Substitutions in a minibinder directed at Marichromatium PilZ

Target, the pilus biosynthesis protein PilZ from Marichromatium: MTMHERGDRKQQEQERRRFFRIDDTVGLRLSPIPPAAEARALTDFNERSSDVGLLNELHAIRDQALPQRRKLEYKFPTVAAYIKVVERQIEMLTIAFESRQHGGELEPREVNLSAQGMCLALDPPPAPGSLLEIELQLLPEGNRILTLGRVLERHEGPSAIEFEQLRDADREAIVRHIHALQLRRLRQENGLD

Starting design, a minibinder of 63 residues: GAYKMTEQEKRYFLRYAVIGLLETKSLRDGKLIYEFYMRQAEGQPELRRQITAAYREYLRENA

Structure prediction before any mutation:
């Protein structure tokens, strides 16, 4: 690999990250994982993560039914509207259930969030290559996510963390959240309701 | 552009572009959302075609 053209690759990767990234405030808890414990954390991840994100699985099921929702909305719009009410009621019960199981709200933190990772200011900054257990709560909806993230090497700026272990339903929750915020901001910028 | 999305990223992108259109009442908002996603899918011709197909269906359902 000759020298320069490699800087272009890094810039392109950063640009791709910008298309799927947003500045946001999320509930957050970070717990460092010592190197001696990393293998066990990876082994235990699926069980620990599955206990946290029931709402995310409900939303994934809902989103998988998109073709049926479109047909229902077209043919029977009043029935589709009523089904949305029932879905919202189930969602509210699930959020209440999760809040009782996981002890309430996490401390809000400002982050730059993507489906692949996040950037935030940490003091002291964690060492590059460190593994962190990350509990994340998306706001205002309340979706909870437990993930394992790896601290990336950086010369300057806030800590960059890549999600190394993340369930598919939880990644979908992050993507859905980012798209909803992008659309809300797009509507606000254009004076839409 | 030479940006290449993974297949998983393409699936999520398309899914939530369609959901965004499905939940939009006005044709003006629908056009704005379509243009937003088409811009983000620059350099991805198959993805742009899929977004356009979804937008055409949206227009038929809301005409």
């Amino acid at each position: 690999m000759t020298m320069h053209e490699r800087g272009d690759r890094k810039q392109q990767e950063q640009e791709r990250r910008r298309f799927f990234r947003i500045d946001d405030t999320v509930g957050l808890r970070l717990s460092p994982i010592p190197p001696a414990a990393e293998a066990r954390a990876l082994t235990d991840f699926n069980e620990r993560s599955s206990d946290v994100g029931l709402l995310n699985e409900l939303h994934a099921i809902r989103d998988q039914a998109l073709p049926q929702r479109r047909k229902l909305e077209y043919k029977f719009p009043t029935v589709a509207a009523y089904i949305k009410v029932v879905e919202r009621q189930i969602e509210m019960l699930t959020i209440a259930f999760e809040s009782r199981q996981h002890g309430g709200e996490l401390e809000p933190r400002e982050v730059n969030l993507s489906a692949q990772g996040m950037c935030l200011a940490l003091d002291p900054p964690p060492a590059p290559g460190s593994l962190l257990e990350i509990e994340l709560q998306l706001l205002p909806e309340g979706n909870r996510i437990l993930t394992l993230g790896r601290v990336l090497e950086r010369h300057e700026g806030p800590s960059a963390i890549e999600f190394e272990q993340l369930r598919d339903a939880d990644r979908e929750a992050i993507v859905r959240h980012i798209h909803a915020l992008q659309l809300r901001r797009l509507r606000q910028e254009n004076g839409l309701d | 552009g030479a940006y290449k999305m993974t297949e998983q990223e393409k699936r999520y992108f398309l899914r939530y572009a369609v959901i965004g259109l499905l939940e939009t009442k006005s044709l003006r908002d629908g056009k704005l959302i379509y243009e937003f996603y088409m811009r983000q899918a620059e350099g991805q011709p198959e993805l742009r075609r899929q977004i356009t197909a979804a937008y055409r269906e949206y227009l038929r359902e809301n005409a």

The site is largely helical and draws on three main stretches of the target. In the starting design, the binder's N-terminal loop lies against target Arg16 and Phe20. Binder helix 1 spans the target surface from Arg171, Glu172 and Val175 to Asp63, Leu66 and Arg70. Binder helix 2 covers target His179, Leu183 and Leu186, and helix 3 reaches target Tyr74.

All structures and effects on binding described here are computed predictions, not laboratory measurements. Each candidate is built from, and compared with, the reference, which is the best design up to that point and initially the starting design.

1. For R15P+E57D, predicted binding is weakened relative to the reference. Binder Arg15 forms a salt bridge with target Glu172 in the reference, whereas binder Glu57 only grazes target Arg70. The candidate cannot be placed reliably on the target. Proline removes the positive charge and lacks the backbone NH that a helix uses for hydrogen bonding, so damage to helix 1 is plausible, although the effect of E57D cannot be separated out.

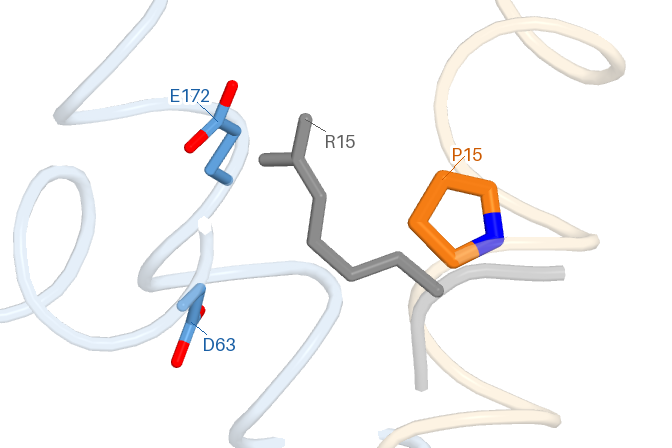
R15P with target Asp63 and Glu172; in the close-ups the old side chain is gray, the new one orange and the target's residues blue. Throughout, dashed lines are the polar contacts of just the one model drawn; the text follows the consensus of the predictions, so the two can differ.

2. The predicted affinity of K4N+Y12D comes out far ahead of the reference. Binder Tyr12, in helix 1, rests against target Arg171, Glu172 and Val175. Aspartate keeps the valine contact and forms a salt bridge with the arginine, which binder Gln8 now also touches. Binder position 4 gives up a marginal contact with target Arg16, and binder Thr24 loses its hydrogen bond to target Arg187. The new charge pair is the likeliest explanation, though it is not tested alone. This candidate becomes the reference.

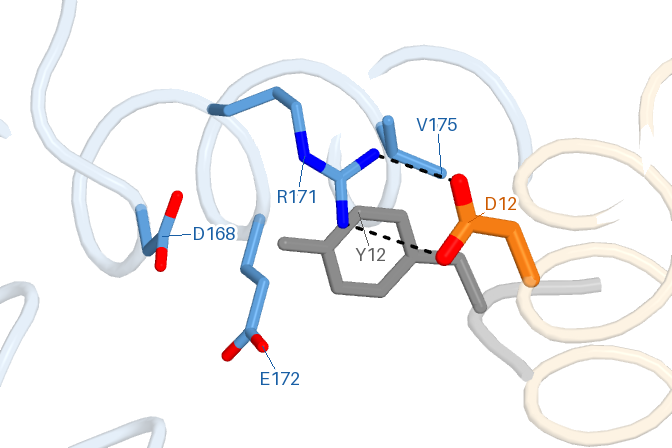
Y12D with target Asp168, Arg171, Glu172 and Val175.

3. The modelled interaction of L22E+I33V keeps roughly the strength of the reference. Binder Leu22 packs against target Leu66 and Arg70, and glutamate trades this for a salt bridge with the arginine. In helix 2, binder Val33 meets target Leu183 as isoleucine does. The binder shifts, gaining a hydrogen bond from its Tyr16 to target Glu172 but bringing its Asp12 near the same acidic residue. Gains and losses appear to cancel, and neither substitution is retained.

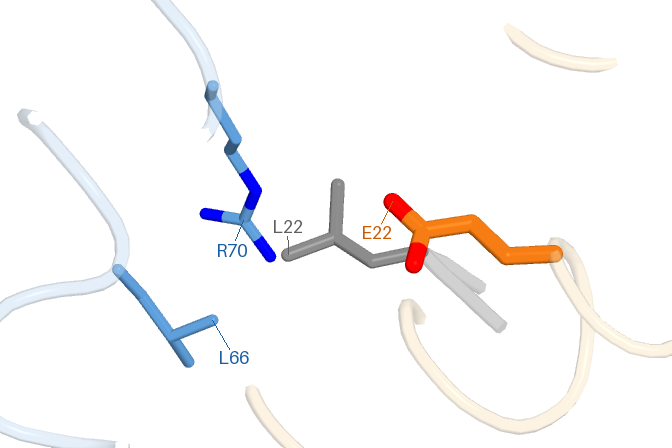
L22E with target Leu66 and Arg70.

4. The D12N+F36Y candidate is predicted to bind the target far worse than the reference. It has no dependable bound arrangement, so only the former contacts offer clues. Asparagine lacks the charge that pairs binder Asp12 with target Arg171. Tyrosine adds a hydroxyl where binder Phe36 sits in a mostly nonpolar patch of target Phe19, Gln182, Leu183 and Leu186. Either change could be costly.

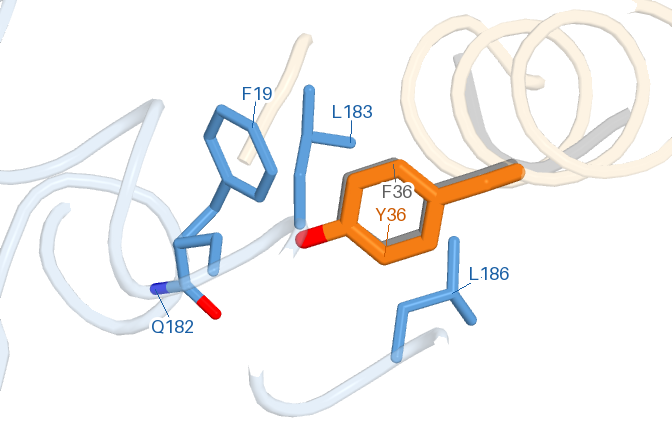
F36Y laid onto the reference pose, with target Phe19, Gln182, Leu183 and Leu186.

5. For E9P+R39E, computed binding is greatly weakened relative to the reference. Binder Glu9 lies against target Phe20, while proline only brushes that residue and target Gln116, and may also distort helix 1. Binder position 39 stays peripheral with either charge. Elsewhere, binder Tyr3 leaves target Arg16 and binder Phe36 leaves target Phe19, which suggests a loosened hold on the target's N-terminal helix.

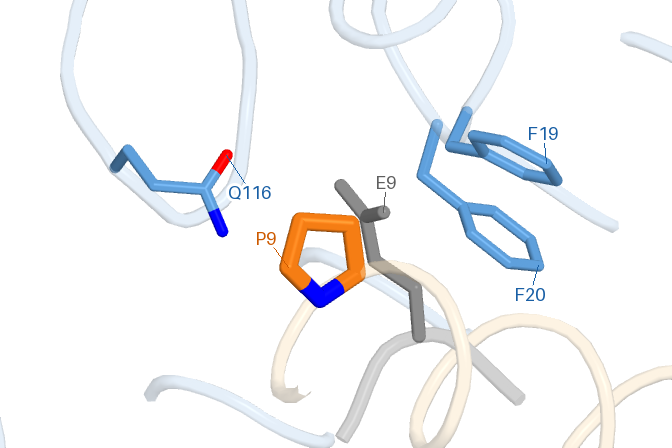
E9P with target Phe19, Phe20 and Gln116.

6. The expected affinity of Y16F+F36H falls behind that of the reference. Binder Phe16 preserves the tyrosine's packing against target Val175, Arg176 and His179 and adds Glu172. Binder His36, however, retains only target Leu186, giving up Phe19, Gln182 and Leu183. The contacts point to poorer coverage by the smaller, more polar ring at position 36, without proving it responsible.

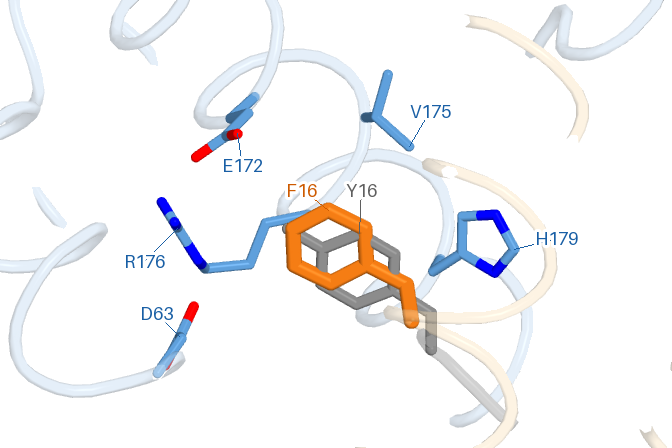
Y16F with target Asp63, Glu172, Val175, Arg176 and His179.

7. The modelled interaction of Y16F+Q40G gains strength over the reference. Binder Phe16 sits against target Glu172, Val175 and Arg176, and glycine at binder position 40 removes a helix 2 side chain that leaned on target Phe19. Binder Phe13 now reaches target His179, the backbone of binder Leu21 hydrogen-bonds to target Arg70, and binder Glu23 pairs with target Arg62. Since candidate 6 shares Y16F, the difference between them lies in Q40G, the retention of binder Phe36, or both. This candidate becomes the reference.

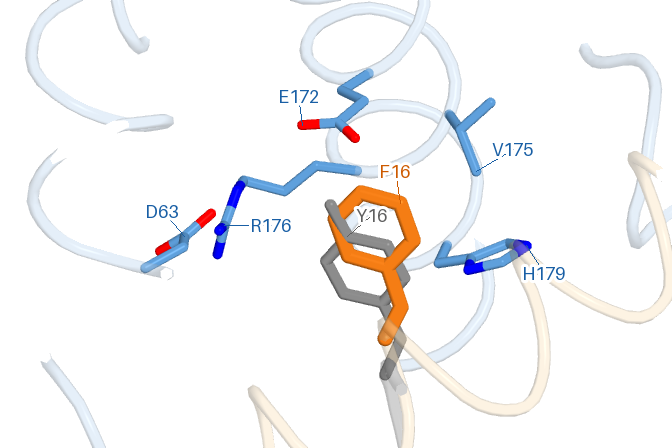
Y16F in candidate 7, with target Asp63, Glu172, Val175, Arg176 and His179.

8. The F36W+E42K candidate is expected to bind worse than the reference. Binder Trp36 keeps target Phe19, His179 and Gln182 but exchanges Leu183 for Leu186. Binder Lys42 loses the glutamate's faint contact with target Arg16. The whole binder moves, drawing its Met5 and Glu9 away from target Phe20 and its Gln8 from target Arg171. The larger ring may be accommodated at the expense of these contacts.

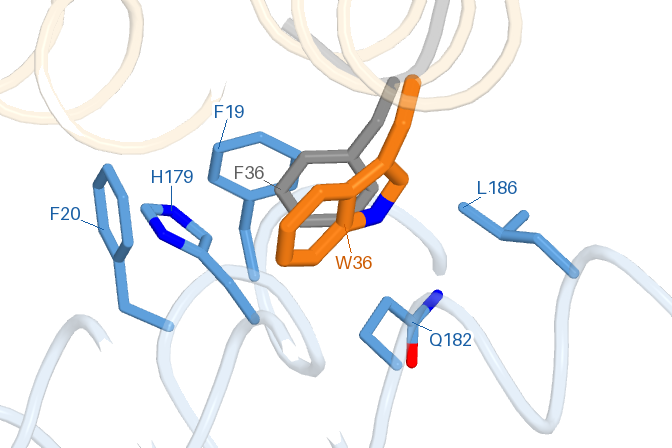
F36W, with the old binder laid onto the new pose, beside target Phe19, Phe20, His179, Gln182 and Leu186.

9. For Y3F+R28E, predicted binding is essentially unchanged relative to the reference. Binder Phe3 lies against target Arg16 just as tyrosine does, suggesting that the hydroxyl is dispensable. Binder Glu28 settles against target Leu192, and binder Leu32 regains target Asn190 and Leu192. In exchange, binder Glu23 loses its salt bridge to target Arg62, and binder Thr24 its backbone hydrogen bond to target Arg70. The reference stands.

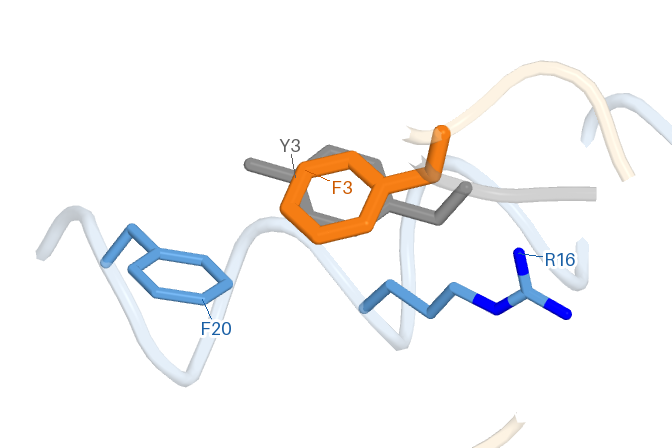
Y3F with target Arg16 and Phe20.

10. The computed affinity of E23F+D29G comes out far behind the reference. Binder Glu23, in helix 1, forms salt bridges with target Arg62 and Arg176 despite the nearby target Asp63, whereas phenylalanine finds no lasting partner. Glycine removes the salt bridge between binder Asp29 and target Arg187 and may make helix 2 more flexible. The binder also shifts position. Lost charge pairing is a reasonable explanation at either site.

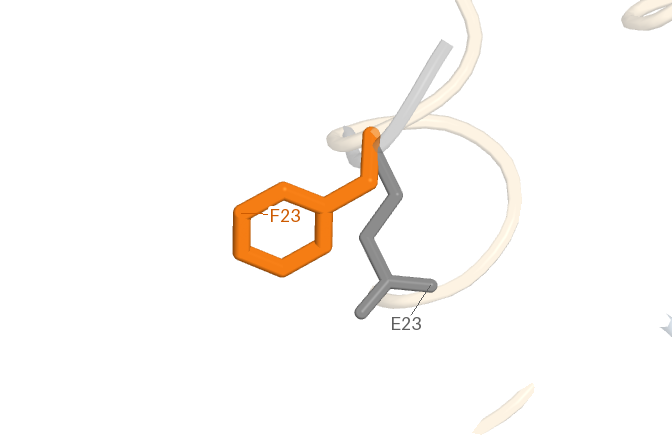
E23F, with the old binder laid onto the new pose and no target residue near enough to draw.

11. The predicted interaction of E23W+Y37N loses much strength against the reference. No credible placement emerges for the candidate. Tryptophan cannot reproduce the salt bridges of binder Glu23, and asparagine is probably too short to replace binder Tyr37, which both packs against and hydrogen-bonds to target His179. As in candidate 10, an aromatic residue at binder position 23 accompanies a large loss, but again alongside another potentially damaging change.

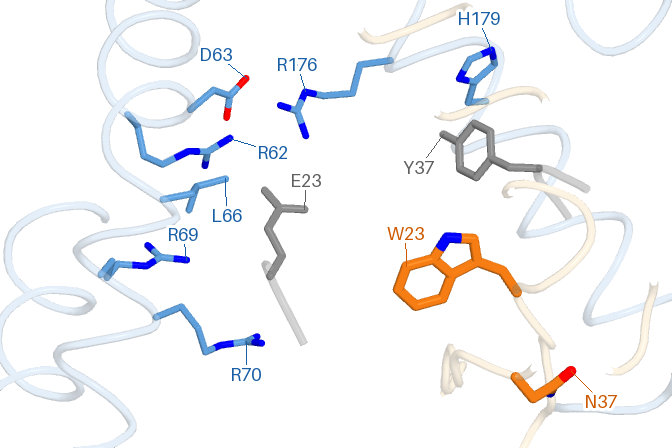
E23W+Y37N laid onto the reference pose, with target Arg62, Asp63, Leu66, Arg69, Arg70, Arg176 and His179.

12. The L21G+F36H candidate is predicted to bind far worse than the reference. Its position on the target is uncertain. Binder Leu21 hydrogen-bonds to target Arg70 through its backbone, which glycine could also do, so any cost there may come from a less stable helix 1. Histidine at binder position 36 may add to this by disturbing the packing against target Phe19, His179, Gln182 and Leu183.

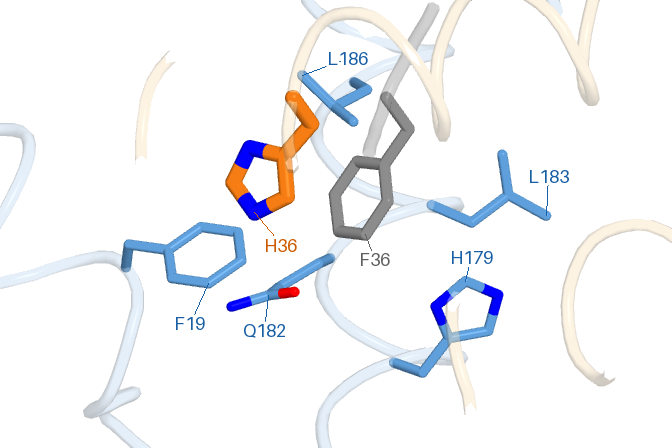
F36H with target Phe19, His179, Gln182, Leu183 and Leu186.

13. For I19V+F36V, modelled binding is sharply weakened relative to the reference. Both substitutions shrink nonpolar side chains at the interface: binder Ile19 rests on target Asp63 and Leu66, and binder Phe36 spans target Phe19 and Leu183. The candidate's own contacts cannot be assigned with confidence. Valine has less reach and only a modest preference for helices, so poorer packing along both helices is a plausible cause.

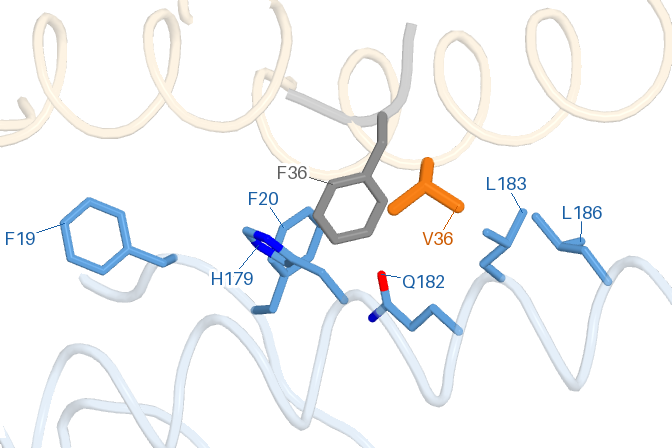
F36V with target Phe19, Phe20, His179, Gln182, Leu183 and Leu186.

14. The predicted affinity of R15K+F16Y comes out ahead of the reference. Binder Arg15 pairs with target Glu172, whereas lysine forms salt bridges with both Asp63 and Glu172 of the target. The restored binder Tyr16 hydrogen-bonds to target Glu172 and recovers packing against His179. Binder Leu22 gains target Glu73, although binder Phe13 loses target Phe20 and His179. The neighbouring substitutions may together suit this acidic patch better, but their shares are unknown. This candidate becomes the reference.

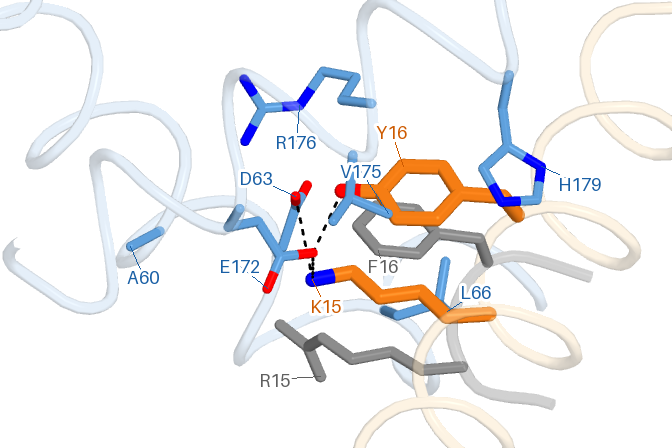
R15K+F16Y with target Ala60, Asp63, Leu66, Glu172, Val175, Arg176 and His179.

15. The computed interaction of V18F+F36M loses strength against the reference. Binder Val18 touches target Arg70, but the bulkier phenylalanine makes no persistent contact. Binder Met36 meets the same target residues as the ring it replaces, and binder Asp29 gains a salt bridge with target Arg187. The decline may reflect the lost packing at position 18 or the cost of ordering a flexible methionine.

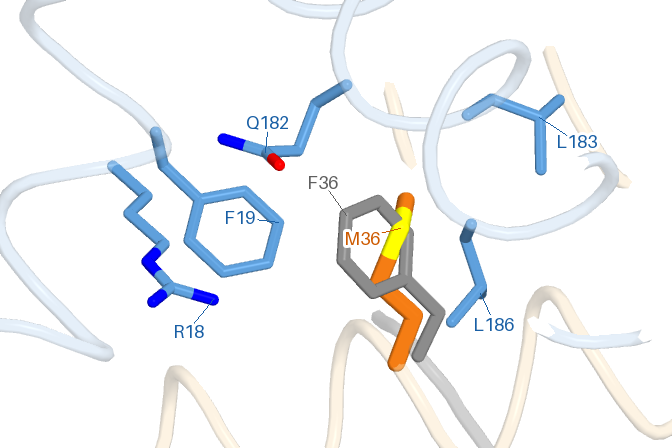
F36M with target Arg18, Phe19, Gln182, Leu183 and Leu186.

16. The E9Q+L32F candidate is expected to bind worse than the reference. Binder Gln9 still lies against target Phe20. Binder Phe32 keeps target Leu186 and exchanges Asn190 for Leu183, Arg187 and Leu192. Meanwhile, binder Lys15 loses its salt bridge to target Asp63, and binder Tyr16 its hydrogen bond to target Glu172. Broader packing by helix 2 apparently fails to offset the polar interactions lost from helix 1.

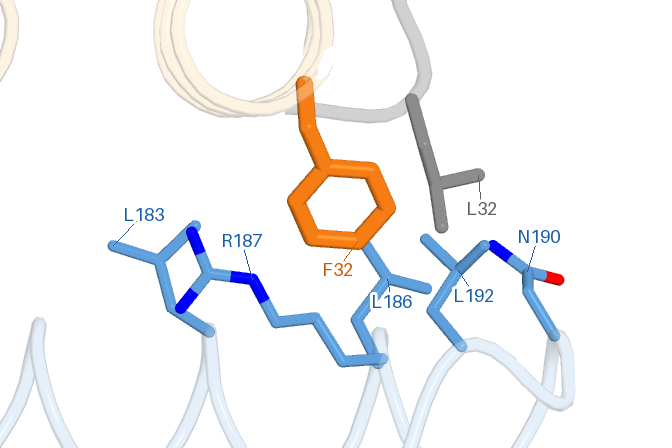
L32F with target Leu183, Leu186, Arg187, Asn190 and Leu192.

17. For G1L+E9F, predicted binding is greatly weakened relative to the reference. Binder position 1 has no stable partner as either residue. Binder Phe9 keeps target Phe20 and adds Arg16, while binder Met5 loses that arginine. Packing also lapses between binder Tyr16 and target Glu172, and between binder Leu22 and target Glu73. The ring may crowd the binder's N-terminal loop, but the contacts do not fully explain so large a loss.

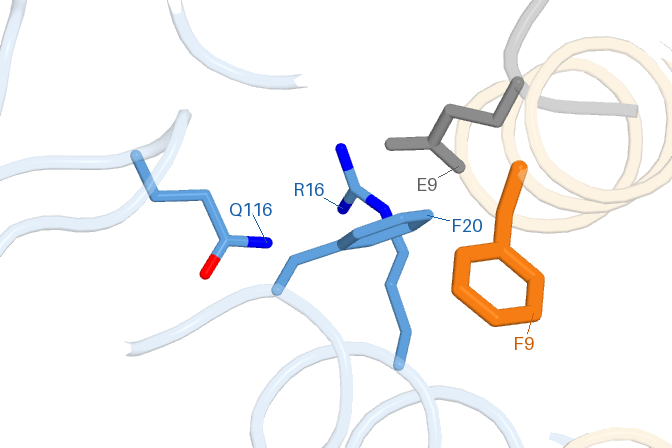
E9F with target Arg16, Phe20 and Gln116.

18. The modelled affinity of F13H+F36H comes out about even with the reference. Binder His13 maintains contact with target Phe19, and binder His36 retains target Phe19, Gln182, Leu183 and Leu186, unlike in candidate 6. Binder Asp29 gains a salt bridge with target Arg187 as binder Arg39 loses its bridge to target Glu15. Histidine thus seems tolerable at position 36 when its surroundings let it cover the whole patch. Neither substitution is retained.

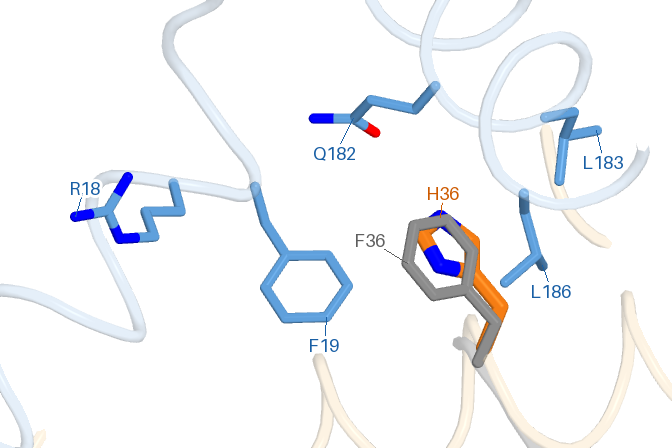
F36H with target Arg18, Phe19, Gln182, Leu183 and Leu186.

The best design overall is candidate 14: GAYNMTEQEKRDFLKYAVIGLLETKSLRDGKLIYEFYMRGAEGQPELRRQITAAYREYLRENA

It differs from the start by K4N+Y12D+R15K+Q40G, binder position 16 having returned to tyrosine. It is predicted to bind far better than the starting design, and its interface is modelled with confidence.

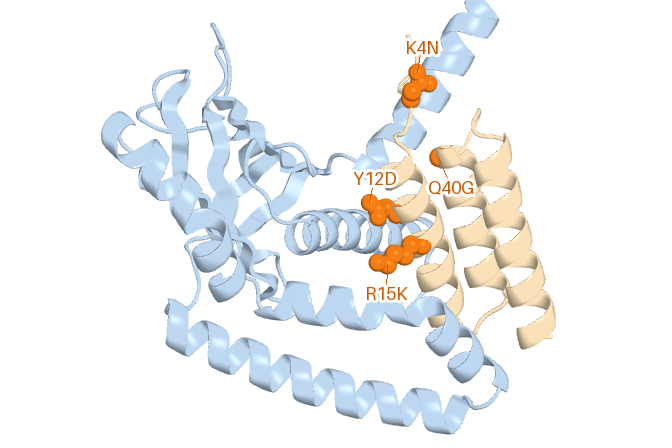
The whole final complex, with the target pale blue, the binder pale orange and the side chains that differ from the start as orange spheres.

Because every candidate carries paired substitutions, preferences at single positions remain inferences. Along binder helix 1, the predictions favor charges that complement the target: aspartate at 12 facing target Arg171, a basic residue at 15 (lysine in the best design) between target Asp63 and Glu172, and glutamate at 23 near the target's arginines, with Arg69 its partner in the final model. Binder position 16 suits an aromatic ring over target Val175 and Arg176, with tyrosine also able to hydrogen-bond to target Glu172. Binder Glu9 is best left against target Phe20, since every candidate replacing it fares worse.

Along binder helix 2, the predictions favor nonpolar packing of matched size: Leu32 against target Leu186, Ile33 or valine against target Leu183, Tyr37 against target His179, and Phe36 across target Phe19, Gln182, Leu183 and Leu186. Histidine at binder position 36 holds level in only one setting, and the other replacements tried there all accompany losses. The predictions also argue against proline in helix 1, glycine at binder positions 21 and 29, and large aromatic side chains at binder positions 9, 18, 23 and 32, even where the added bulk touches more of the target.